Interviewer: The target is the GIY-YIG domain of UvrABC system protein C from Thermosipho africanus: EKPGVYIFKNGSEYIYIGKAKNLKRRLNSHFSLKEEKSRLIVEESNSLEVIIVKNEKEALLLEATLIFKHKPKYNI

The starting nanobody, numbered sequentially along its chain, is: EVQLVESGGGVVQPGGSLRLSCAASGFTYDVYIDHWYRQAAGIERELIAAIFIDGDTSYVDSVKGRFTISRDNSENTMYLQMNSLRAEDTGLYYCARLNIVDVGSPRPNRRIWGQGTLVTVSS

Backbone model:
């Protein structure tokens, strides 16, 4: 599995942006978690996009850049 | 393009069982998550069960232990086995598929919904 950034969207609205060492495991946890925030993110989104990067450091930097640019609904 | 068609809904008495099917047709993406939602009158749809590409499943507490999600890849069909049905389980049941794509993919990535199948649990 690969490190990267994942993006939950509803049309042009950015719902949530996150990063992971293992994208598949982290995405599975969003659909498996009992926490209300994760449930709301999944329920409000109609698309899911990923960006695979070289390592976790690059994922962290990319995530921060994208969160700043787009100010997603659930990344307060 | 993928299309999802639900079947298996109907009227049952409390304590009864139903098995819902969700048949997928059309192009299949490499990575996706299949799930079931239900919608009672006047309420927004709620996620009740999901099955992931690796076979892991998840359920909301209200159905855990009573409902089982599964998938038959040879028939490209997902199932929801519903046991010990209660009146509060009444509603429209929708299957859905969320594809996972790279940013910038030329293919639209949009959660795909079935048309719904009605389950009525009445005493």
């Amino acid at each position: 599995e690969k490190p990267g950034v994942y993006i939950f969207k509803n049309g042009s609205e950015y719902i949530y942006i996150g990063k992971a060492k293992n994208l598949k495991r982290r995405l599975n946890s969003h659909f498996s978690l009992k926490e209300e925030k994760s449930r709301l993110i999944v329920e409000e989104s109609n698309s899911l996009e990923v960006i695979i990067v070289k390592n976790e450091k690059e994922a962290l930097l990319l995530e921060a850049t994208l969160i700043f640019k787009h100010k997603p609904k659930y990344n307060i | 393009e993928v299309q999802l068609v639900e079947s298996g809904g109907g009227v049952v008495q409390p304590g009864g069982s139903l098995r819902l099917s969700c048949a997928a047709s059309g192009f299949t993406y490499d990575v996706y998550i299949d799930h079931w939602y239900r919608q009672a009158a006047g309420i927004e749809r709620e996620l009740i069960a999901a099955i992931f590409i690796d076979g892991d499943t998840s359920y909301v507490d209200s159905v855990k232990g009573r409902f089982t999600i599964s998938r038959d890849n040879s028939e490209n069909t997902m199932y929801l086995q519903m046991n010990s049905l209660r009146a509060e389980d009444t509603g429209l049941y929708y299957c859905a598929r969320l594809n996972i794509v790279d940013v910038g993919s030329p293919r639209p990535n949009r959660r795909i919904w079935g048309q719904g199948t009605l389950v009525t649990v009445s005493s």

Designer: Every structure and every change in binding here is predicted, not measured.

Interviewer: The first trial makes two binder replacements, I to K at position 33 in CDR1 and H to W at position 35. I33 rests against target F31, which H35 only grazes. Does the pair impair binding?

Designer: Yes, predicted binding is severely impaired, so the starting design remains the baseline. No reliable bound arrangement emerges. A charge beside an aromatic ring or an oversized tryptophan could be responsible, but their effects can't be separated.

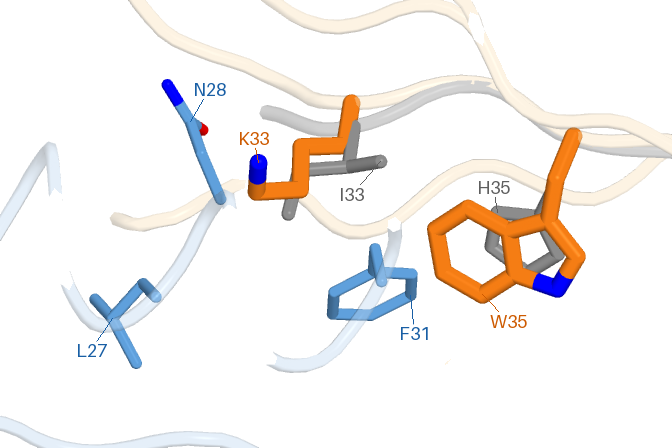
Binder I to K at 33 and H to W at 35, overlaid on the baseline pose, with old side chains gray, new ones orange, and target L27, N28 and F31 blue. These views use one predicted model apiece and draw its polar contacts as dashes; some don't hold up in repeat predictions, and the text doesn't count them.

Interviewer: Next come D to T at position 54 in CDR2 and N to D at position 99 in CDR3. D54 hydrogen-bonds to target N28, and N99 brushes target L48. Is this variant tighter or looser?

Designer: Much looser, by prediction, and it has no dependable placement on the target. Threonine may fit poorly by N28, or aspartate may be costly near the nonpolar L48.

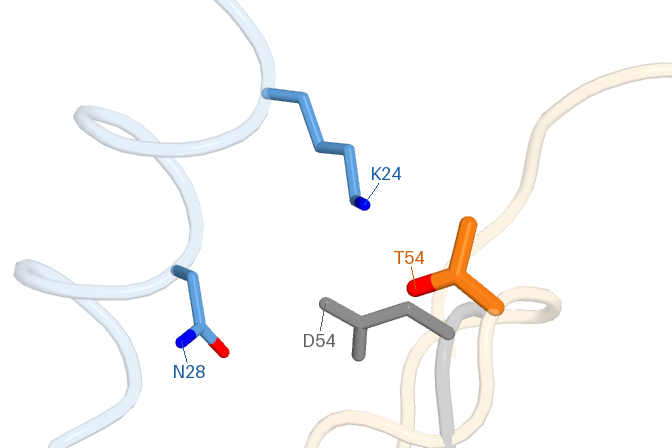
Binder D to T at 54, with target K24 and N28.

Interviewer: Then R to K at position 111, in CDR3. R111 hydrogen-bonds to the backbone of target V42 and S45, and lies against target N46, pairing with it backbone to backbone. Does lysine strengthen the hold?

Designer: No, predicted binding stays roughly where it is, and the baseline stands. Lysine keeps those contacts, probably because it too is a long, positive hydrogen-bond donor. Elsewhere, binder L47 gains contact with target E43, while binder L98 leaves target F31.

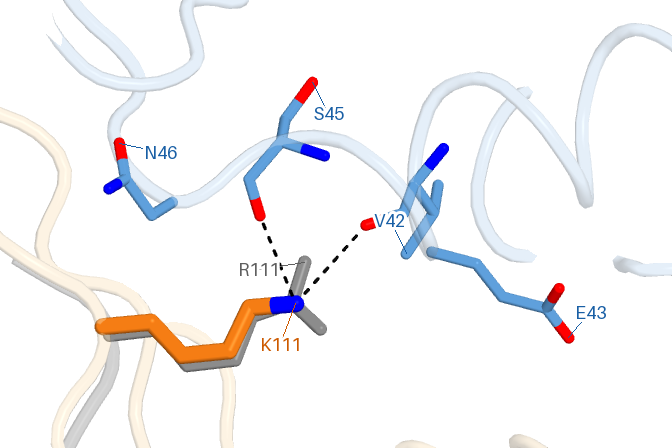
Binder R to K at 111, with target V42, E43, S45 and N46.

Interviewer: Also in CDR3, take V to R at position 101 with R to S at position 110. The V101 backbone pairs with target L48 and V50, while R110 skims target N46. Where does this variant land?

Designer: Far below the baseline in predicted binding, with no credible complex. Arginine at 101 might disturb the pairing with the target's strand, though losing R110 could also reshape the loop.

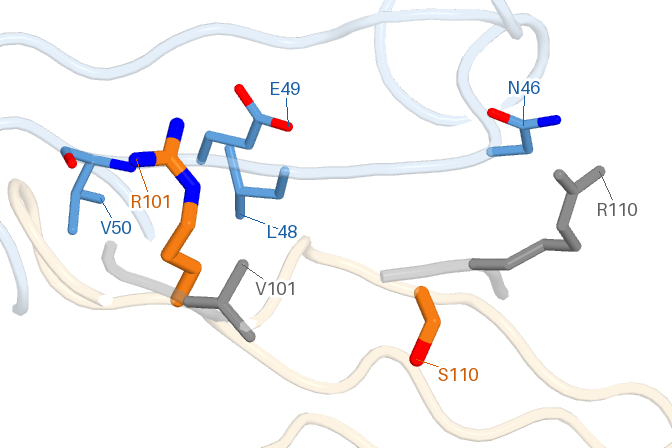
Binder V to R at 101 and R to S at 110, overlaid on the baseline pose, with target N46, L48, E49 and V50.

Interviewer: Consider R to E at position 111, where arginine bonds to the backbone of target V42 and S45. Would skipping it mean missing a better binder?

Designer: No, computed binding declines sharply, and no trustworthy pose remains. Backbone carbonyls near a helix's end generally welcome a positive donor, which would explain why arginine and lysine serve and glutamate doesn't.

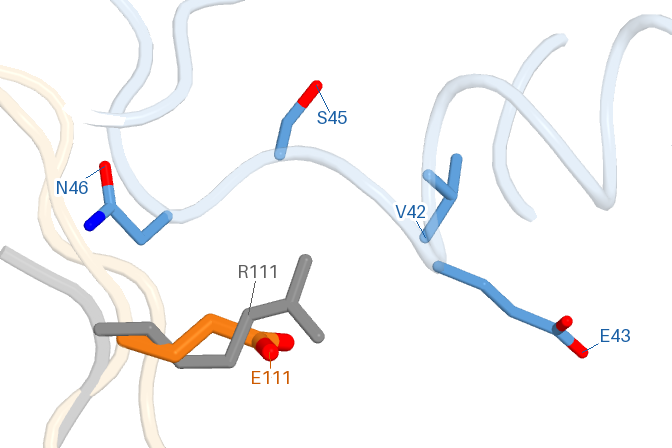
Binder R to E at 111, overlaid on the baseline pose, with target V42, E43, S45 and N46.

Interviewer: Now D to L at position 54 joins R to K at position 111. D54 bonds to target N28, and R111 to target V42, S45 and N46. Does this impair binding?

Designer: No, it improves predicted binding, and both replacements enter the baseline. L54 lies against target K24 and N28, with a backbone hydrogen bond to N28, while K111 keeps arginine's contacts. Binder H35 and L47 gain contact with target V42 and E43 respectively, as binder I33 and S58 loosen from target F31. Since lysine alone changes little, leucine probably supplies the gain, perhaps by covering the hydrocarbon stem of K24.

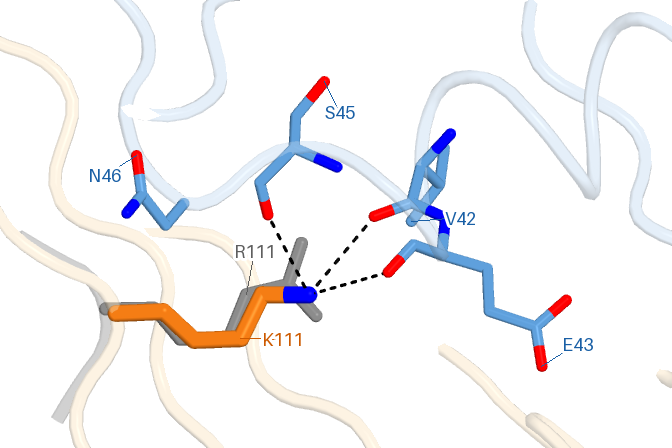
Binder R to K at 111, with target V42, E43, S45 and N46.

Interviewer: What about V to P at position 101 with R to G at position 110? Valine pairs with the backbone of target L48 and V50, and arginine lightly touches target N46. Tighter or looser?

Designer: Far looser in the prediction, without a convincing bound structure. Proline lacks the amide hydrogen used in strand pairing, and glycine may make the loop floppier. Either could contribute.

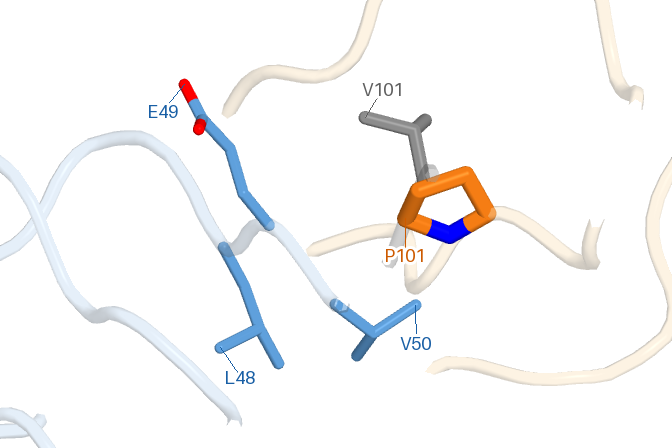
Binder V to P at 101, with target L48, E49 and V50.

Interviewer: Next door is D to P at position 102. The aspartate only grazes target V50 and I52. Does proline strengthen the hold?

Designer: No, modelled binding is about the same, so D102 stays. Proline still brushes V50, and binder D56 loses a backbone hydrogen bond to target N28. Position 102 makes no backbone bond to the target, which may be why it tolerates proline.

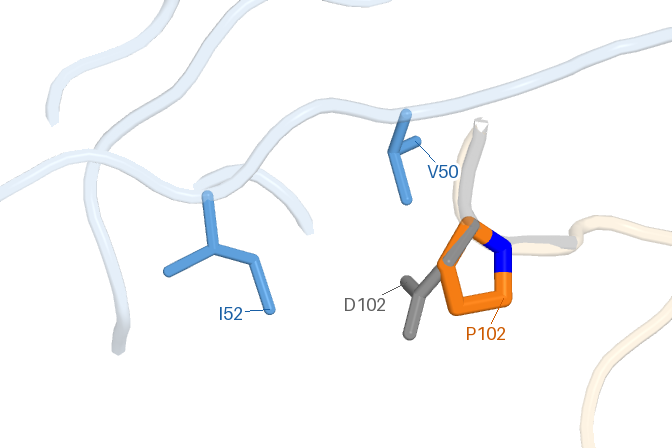
Binder D to P at 102, with target V50 and I52.

Interviewer: Further along CDR3 is N to S at position 109, where asparagine sits against target S47. Where does that land?

Designer: Above the baseline in predicted binding, so S109 is carried forward. Serine has only faint contact with target N46 and S47, and the contacts don't explain the gain.

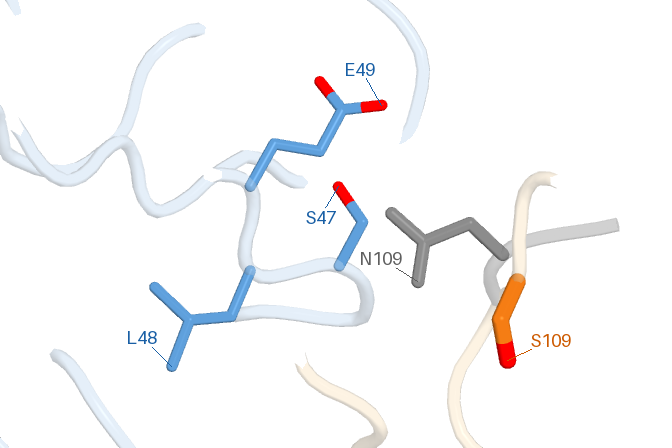
Binder N to S at 109, with target S47, L48 and E49.

Interviewer: Then L to E at position 54. Leucine rests on target N28 and makes a backbone hydrogen bond to it. Would I miss a better binder by leaving this out?

Designer: No, predicted binding declines. Glutamate hardly reaches target K24, and binder residues 53 through 56 all lose contacts with N28, although binder I33 regains target F31. Leucine seems to help seat CDR2 against this helix.

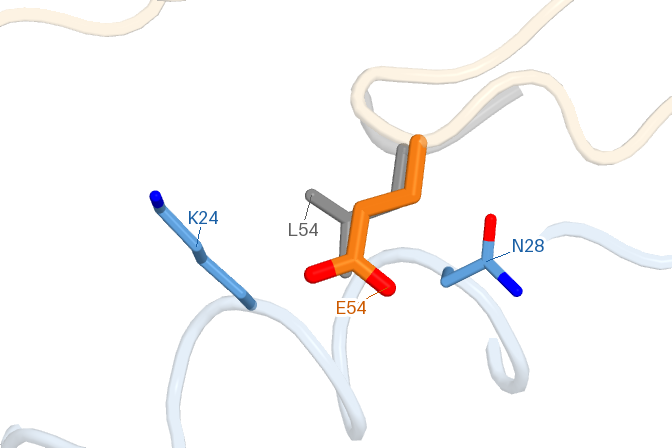
Binder L to E at 54, with target K24 and N28.

Interviewer: In CDR2 again, take Y to T at position 59. Tyrosine skims target L33 and K34. Does the replacement impair binding?

Designer: No, predicted binding is left intact, and the baseline is unchanged. Threonine skims the same residues. Binder V60 gains contact with target L33, while hydrogen bonds from binder D56 to target N28 and binder K111 to target E43 drop out. The ring apparently contributes little.

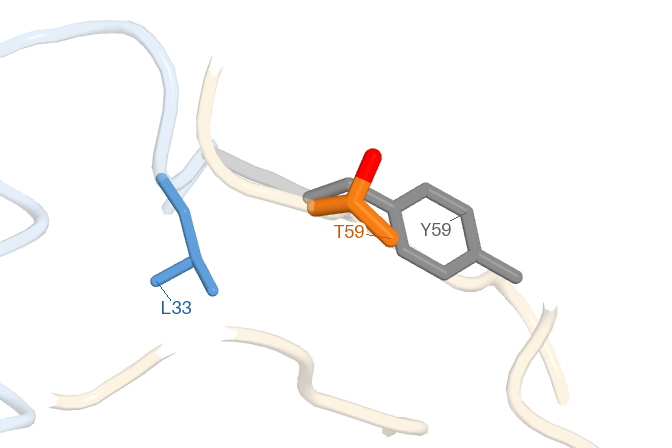
Binder Y to T at 59, with target L33.

Interviewer: Back in CDR3 is V to P at position 103. Valine lies against target E49 and I51 and pairs with the backbone of target V50. Tighter or looser?

Designer: Much looser, as computed. Proline still touches E49 and I51, but the bond to V50 is gone, as is binder K111's bond to target E43. The previous trial loses that E43 bond harmlessly, so proline's missing amide hydrogen is the likelier cause.

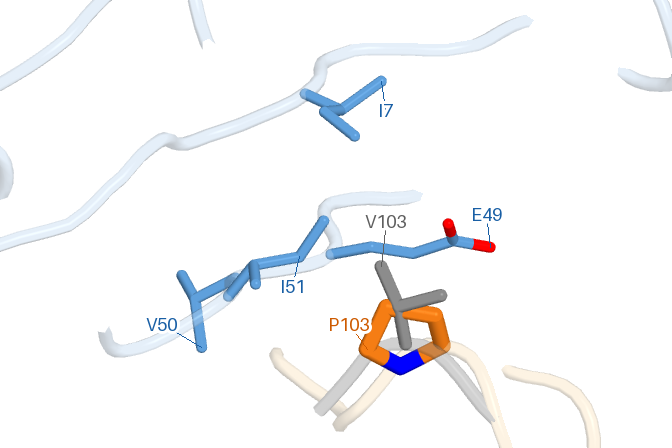
Binder V to P at 103, with target I7, E49, V50 and I51.

Interviewer: Now S to Y at position 58 in CDR2, with L to F at position 98 in CDR3. S58 touches target L33 and bonds to its backbone. L98 nestles among target F8, N46, S47 and L48. Do these strengthen the hold?

Designer: No, predicted binding gets far weaker, and the binder finds no reliable position. Either ring could crowd a snug site, and tyrosine may be unable to reproduce serine's short-reach hydrogen bond.

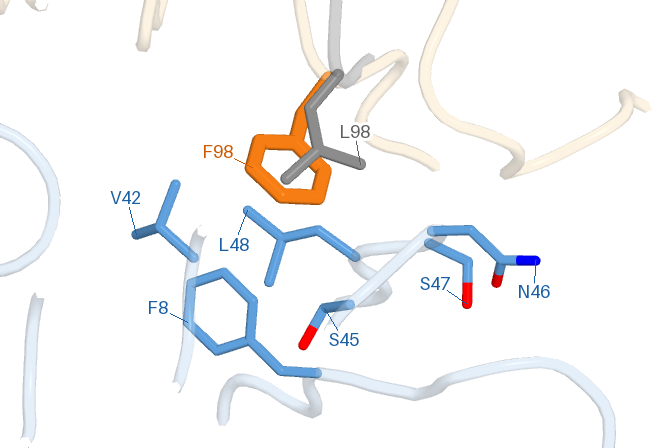
Binder L to F at 98, with target F8, V42, S45, N46, S47 and L48.

Interviewer: Next are I to V at position 53 in CDR2 and V to L at position 101. I53 contacts target K24 and N28, and V101 pairs with target L48 and V50. Where does this land?

Designer: Far below the baseline, by prediction. V53 contacts target L27 instead, L101 keeps the backbone pairing, and binder K111 loses its bond to target E43. Altered helix packing or leucine's weaker strand preference might matter, but the contacts don't clearly explain so large a drop.

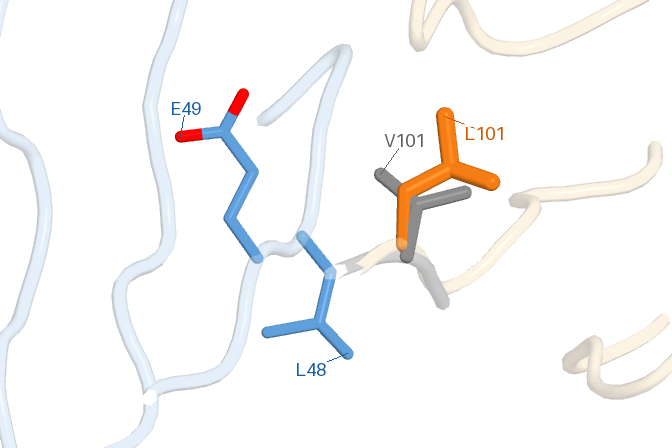
Binder V to L at 101, with target L48 and E49.

Interviewer: Take L to E at position 54 with V to A at position 103. L54 engages target N28, and V103 engages target E49, V50 and I51. Would omitting this variant cost me a better binder?

Designer: No, computed binding declines. E54 forms a salt bridge with target K24, yet binder positions 54 through 56 lose their backbone bonds to N28. A103 keeps V50 and I51 but releases E49. The decline resembles that of glutamate alone, suggesting the salt bridge can't make up for unseating CDR2.

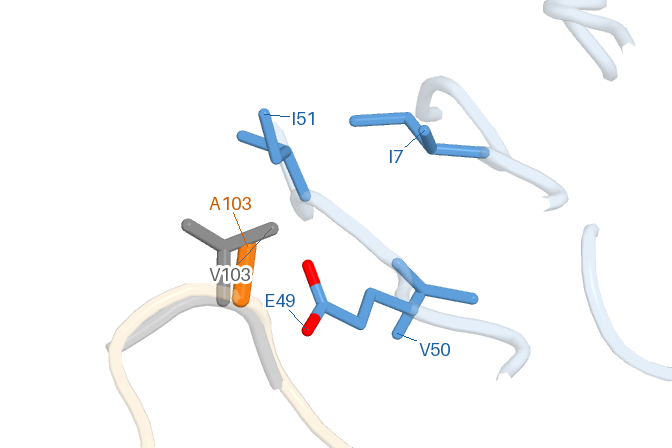
Binder V to A at 103, with target I7, E49, V50 and I51.

Interviewer: Then I to L at position 33 and I to V at position 100, in CDR3. I33 now just brushes target L27 and L48, while I100 rests on both and on target V50. Does the pair impair binding?

Designer: Yes, predicted binding is impaired. L33 settles against target F31 and V42, and V100 keeps isoleucine's partners, so the contacts offer no clear cause. Side-chain shape may matter at either site.

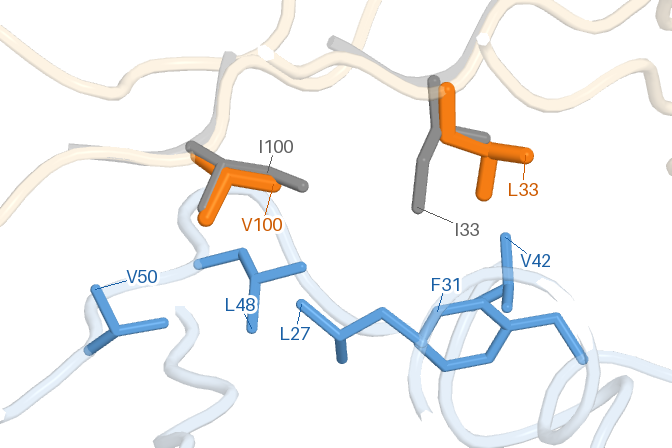
Binder I to L at 33 and I to V at 100, with target L27, F31, V42, L48 and V50.

Interviewer: In CDR1 there is V to D at position 31, where valine scarcely meets target K24. Tighter or looser?

Designer: Tighter in the prediction, and D31 joins the baseline. It forms a salt bridge with K24, the likely source of the gain, since a marginal nonpolar contact becomes a charge pair. Binder Y37, I53 and S109 also gain contacts with target E43, L27 and S47 respectively, while binder I100 loses target V50.

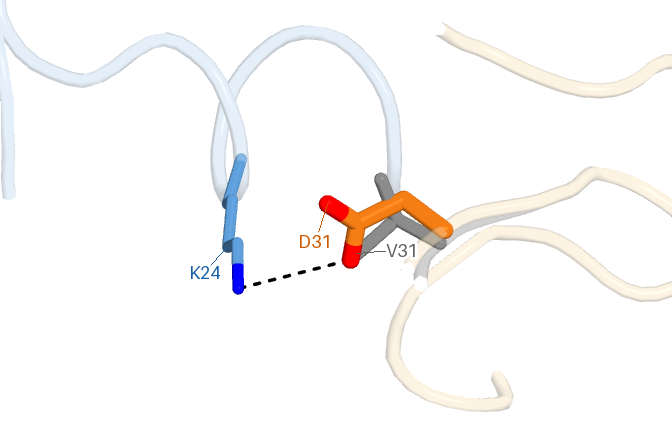
Binder V to D at 31, with target K24.

Interviewer: And V to A at position 103 alone? Valine touches target E49 and I51 and pairs with target V50. Does alanine strengthen the hold?

Designer: No, predicted binding stays about level, so valine remains. Alanine gives up E49 but retains I51 and the backbone bond to V50. Set beside proline, this suggests the backbone matters more here than side-chain size.

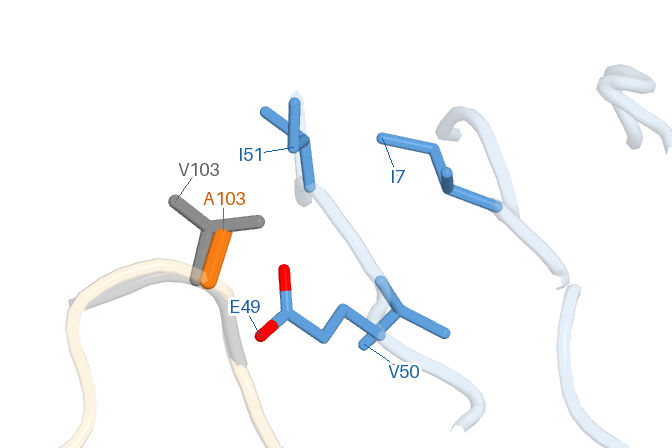
Binder V to A at 103, with target I7, E49, V50 and I51.

Interviewer: Which variant ranks highest overall?

Designer: The one carrying V to D at position 31, D to L at position 54, N to S at position 109 and R to K at position 111. Its interface is confidently modelled, and it is predicted to bind far better than the start: EVQLVESGGGVVQPGGSLRLSCAASGFTYDDYIDHWYRQAAGIERELIAAIFILGDTSYVDSVKGRFTISRDNSENTMYLQMNSLRAEDTGLYYCARLNIVDVGSPRPSRKIWGQGTLVTVSS

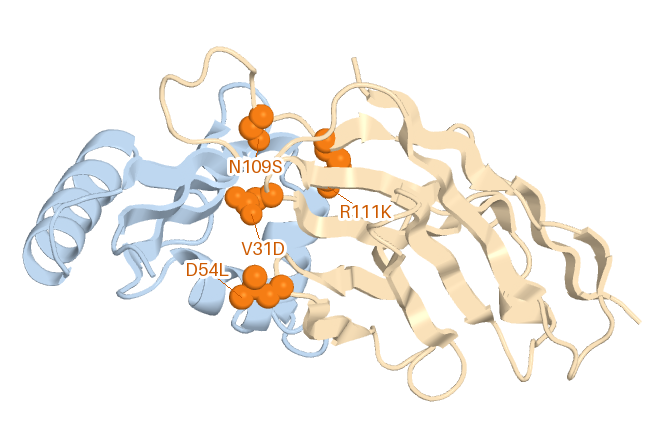
The whole final complex, with the target pale blue, the binder pale orange and the side chains that differ from the start as orange spheres.

Interviewer: So what does this target want from a binder?

Designer: The predictions favor a CDR3 that pairs with the target's strand at L48 and V50 through the backbone of binder positions 101 and 103. Valine is the supported choice at 101, while valine or alanine serves at 103. Binder L98 and I100 supply nonpolar packing alongside, and serine is preferred to asparagine at 109. Position 111 calls for lysine or arginine, facing the target backbone around V42 and S45.

At the helix bearing target K24 and N28, they favor leucine at binder position 54, with the CDR2 backbone bonded to N28, and aspartate at binder position 31 to pair with K24.

They argue against glutamate at binder positions 54 and 111, and against proline at 103, though 102 accepts it. Lysine at 33, proline at 101 and larger aromatics at 35, 58 or 98 also look risky, but each appears only alongside another replacement, so its own cost is uncertain.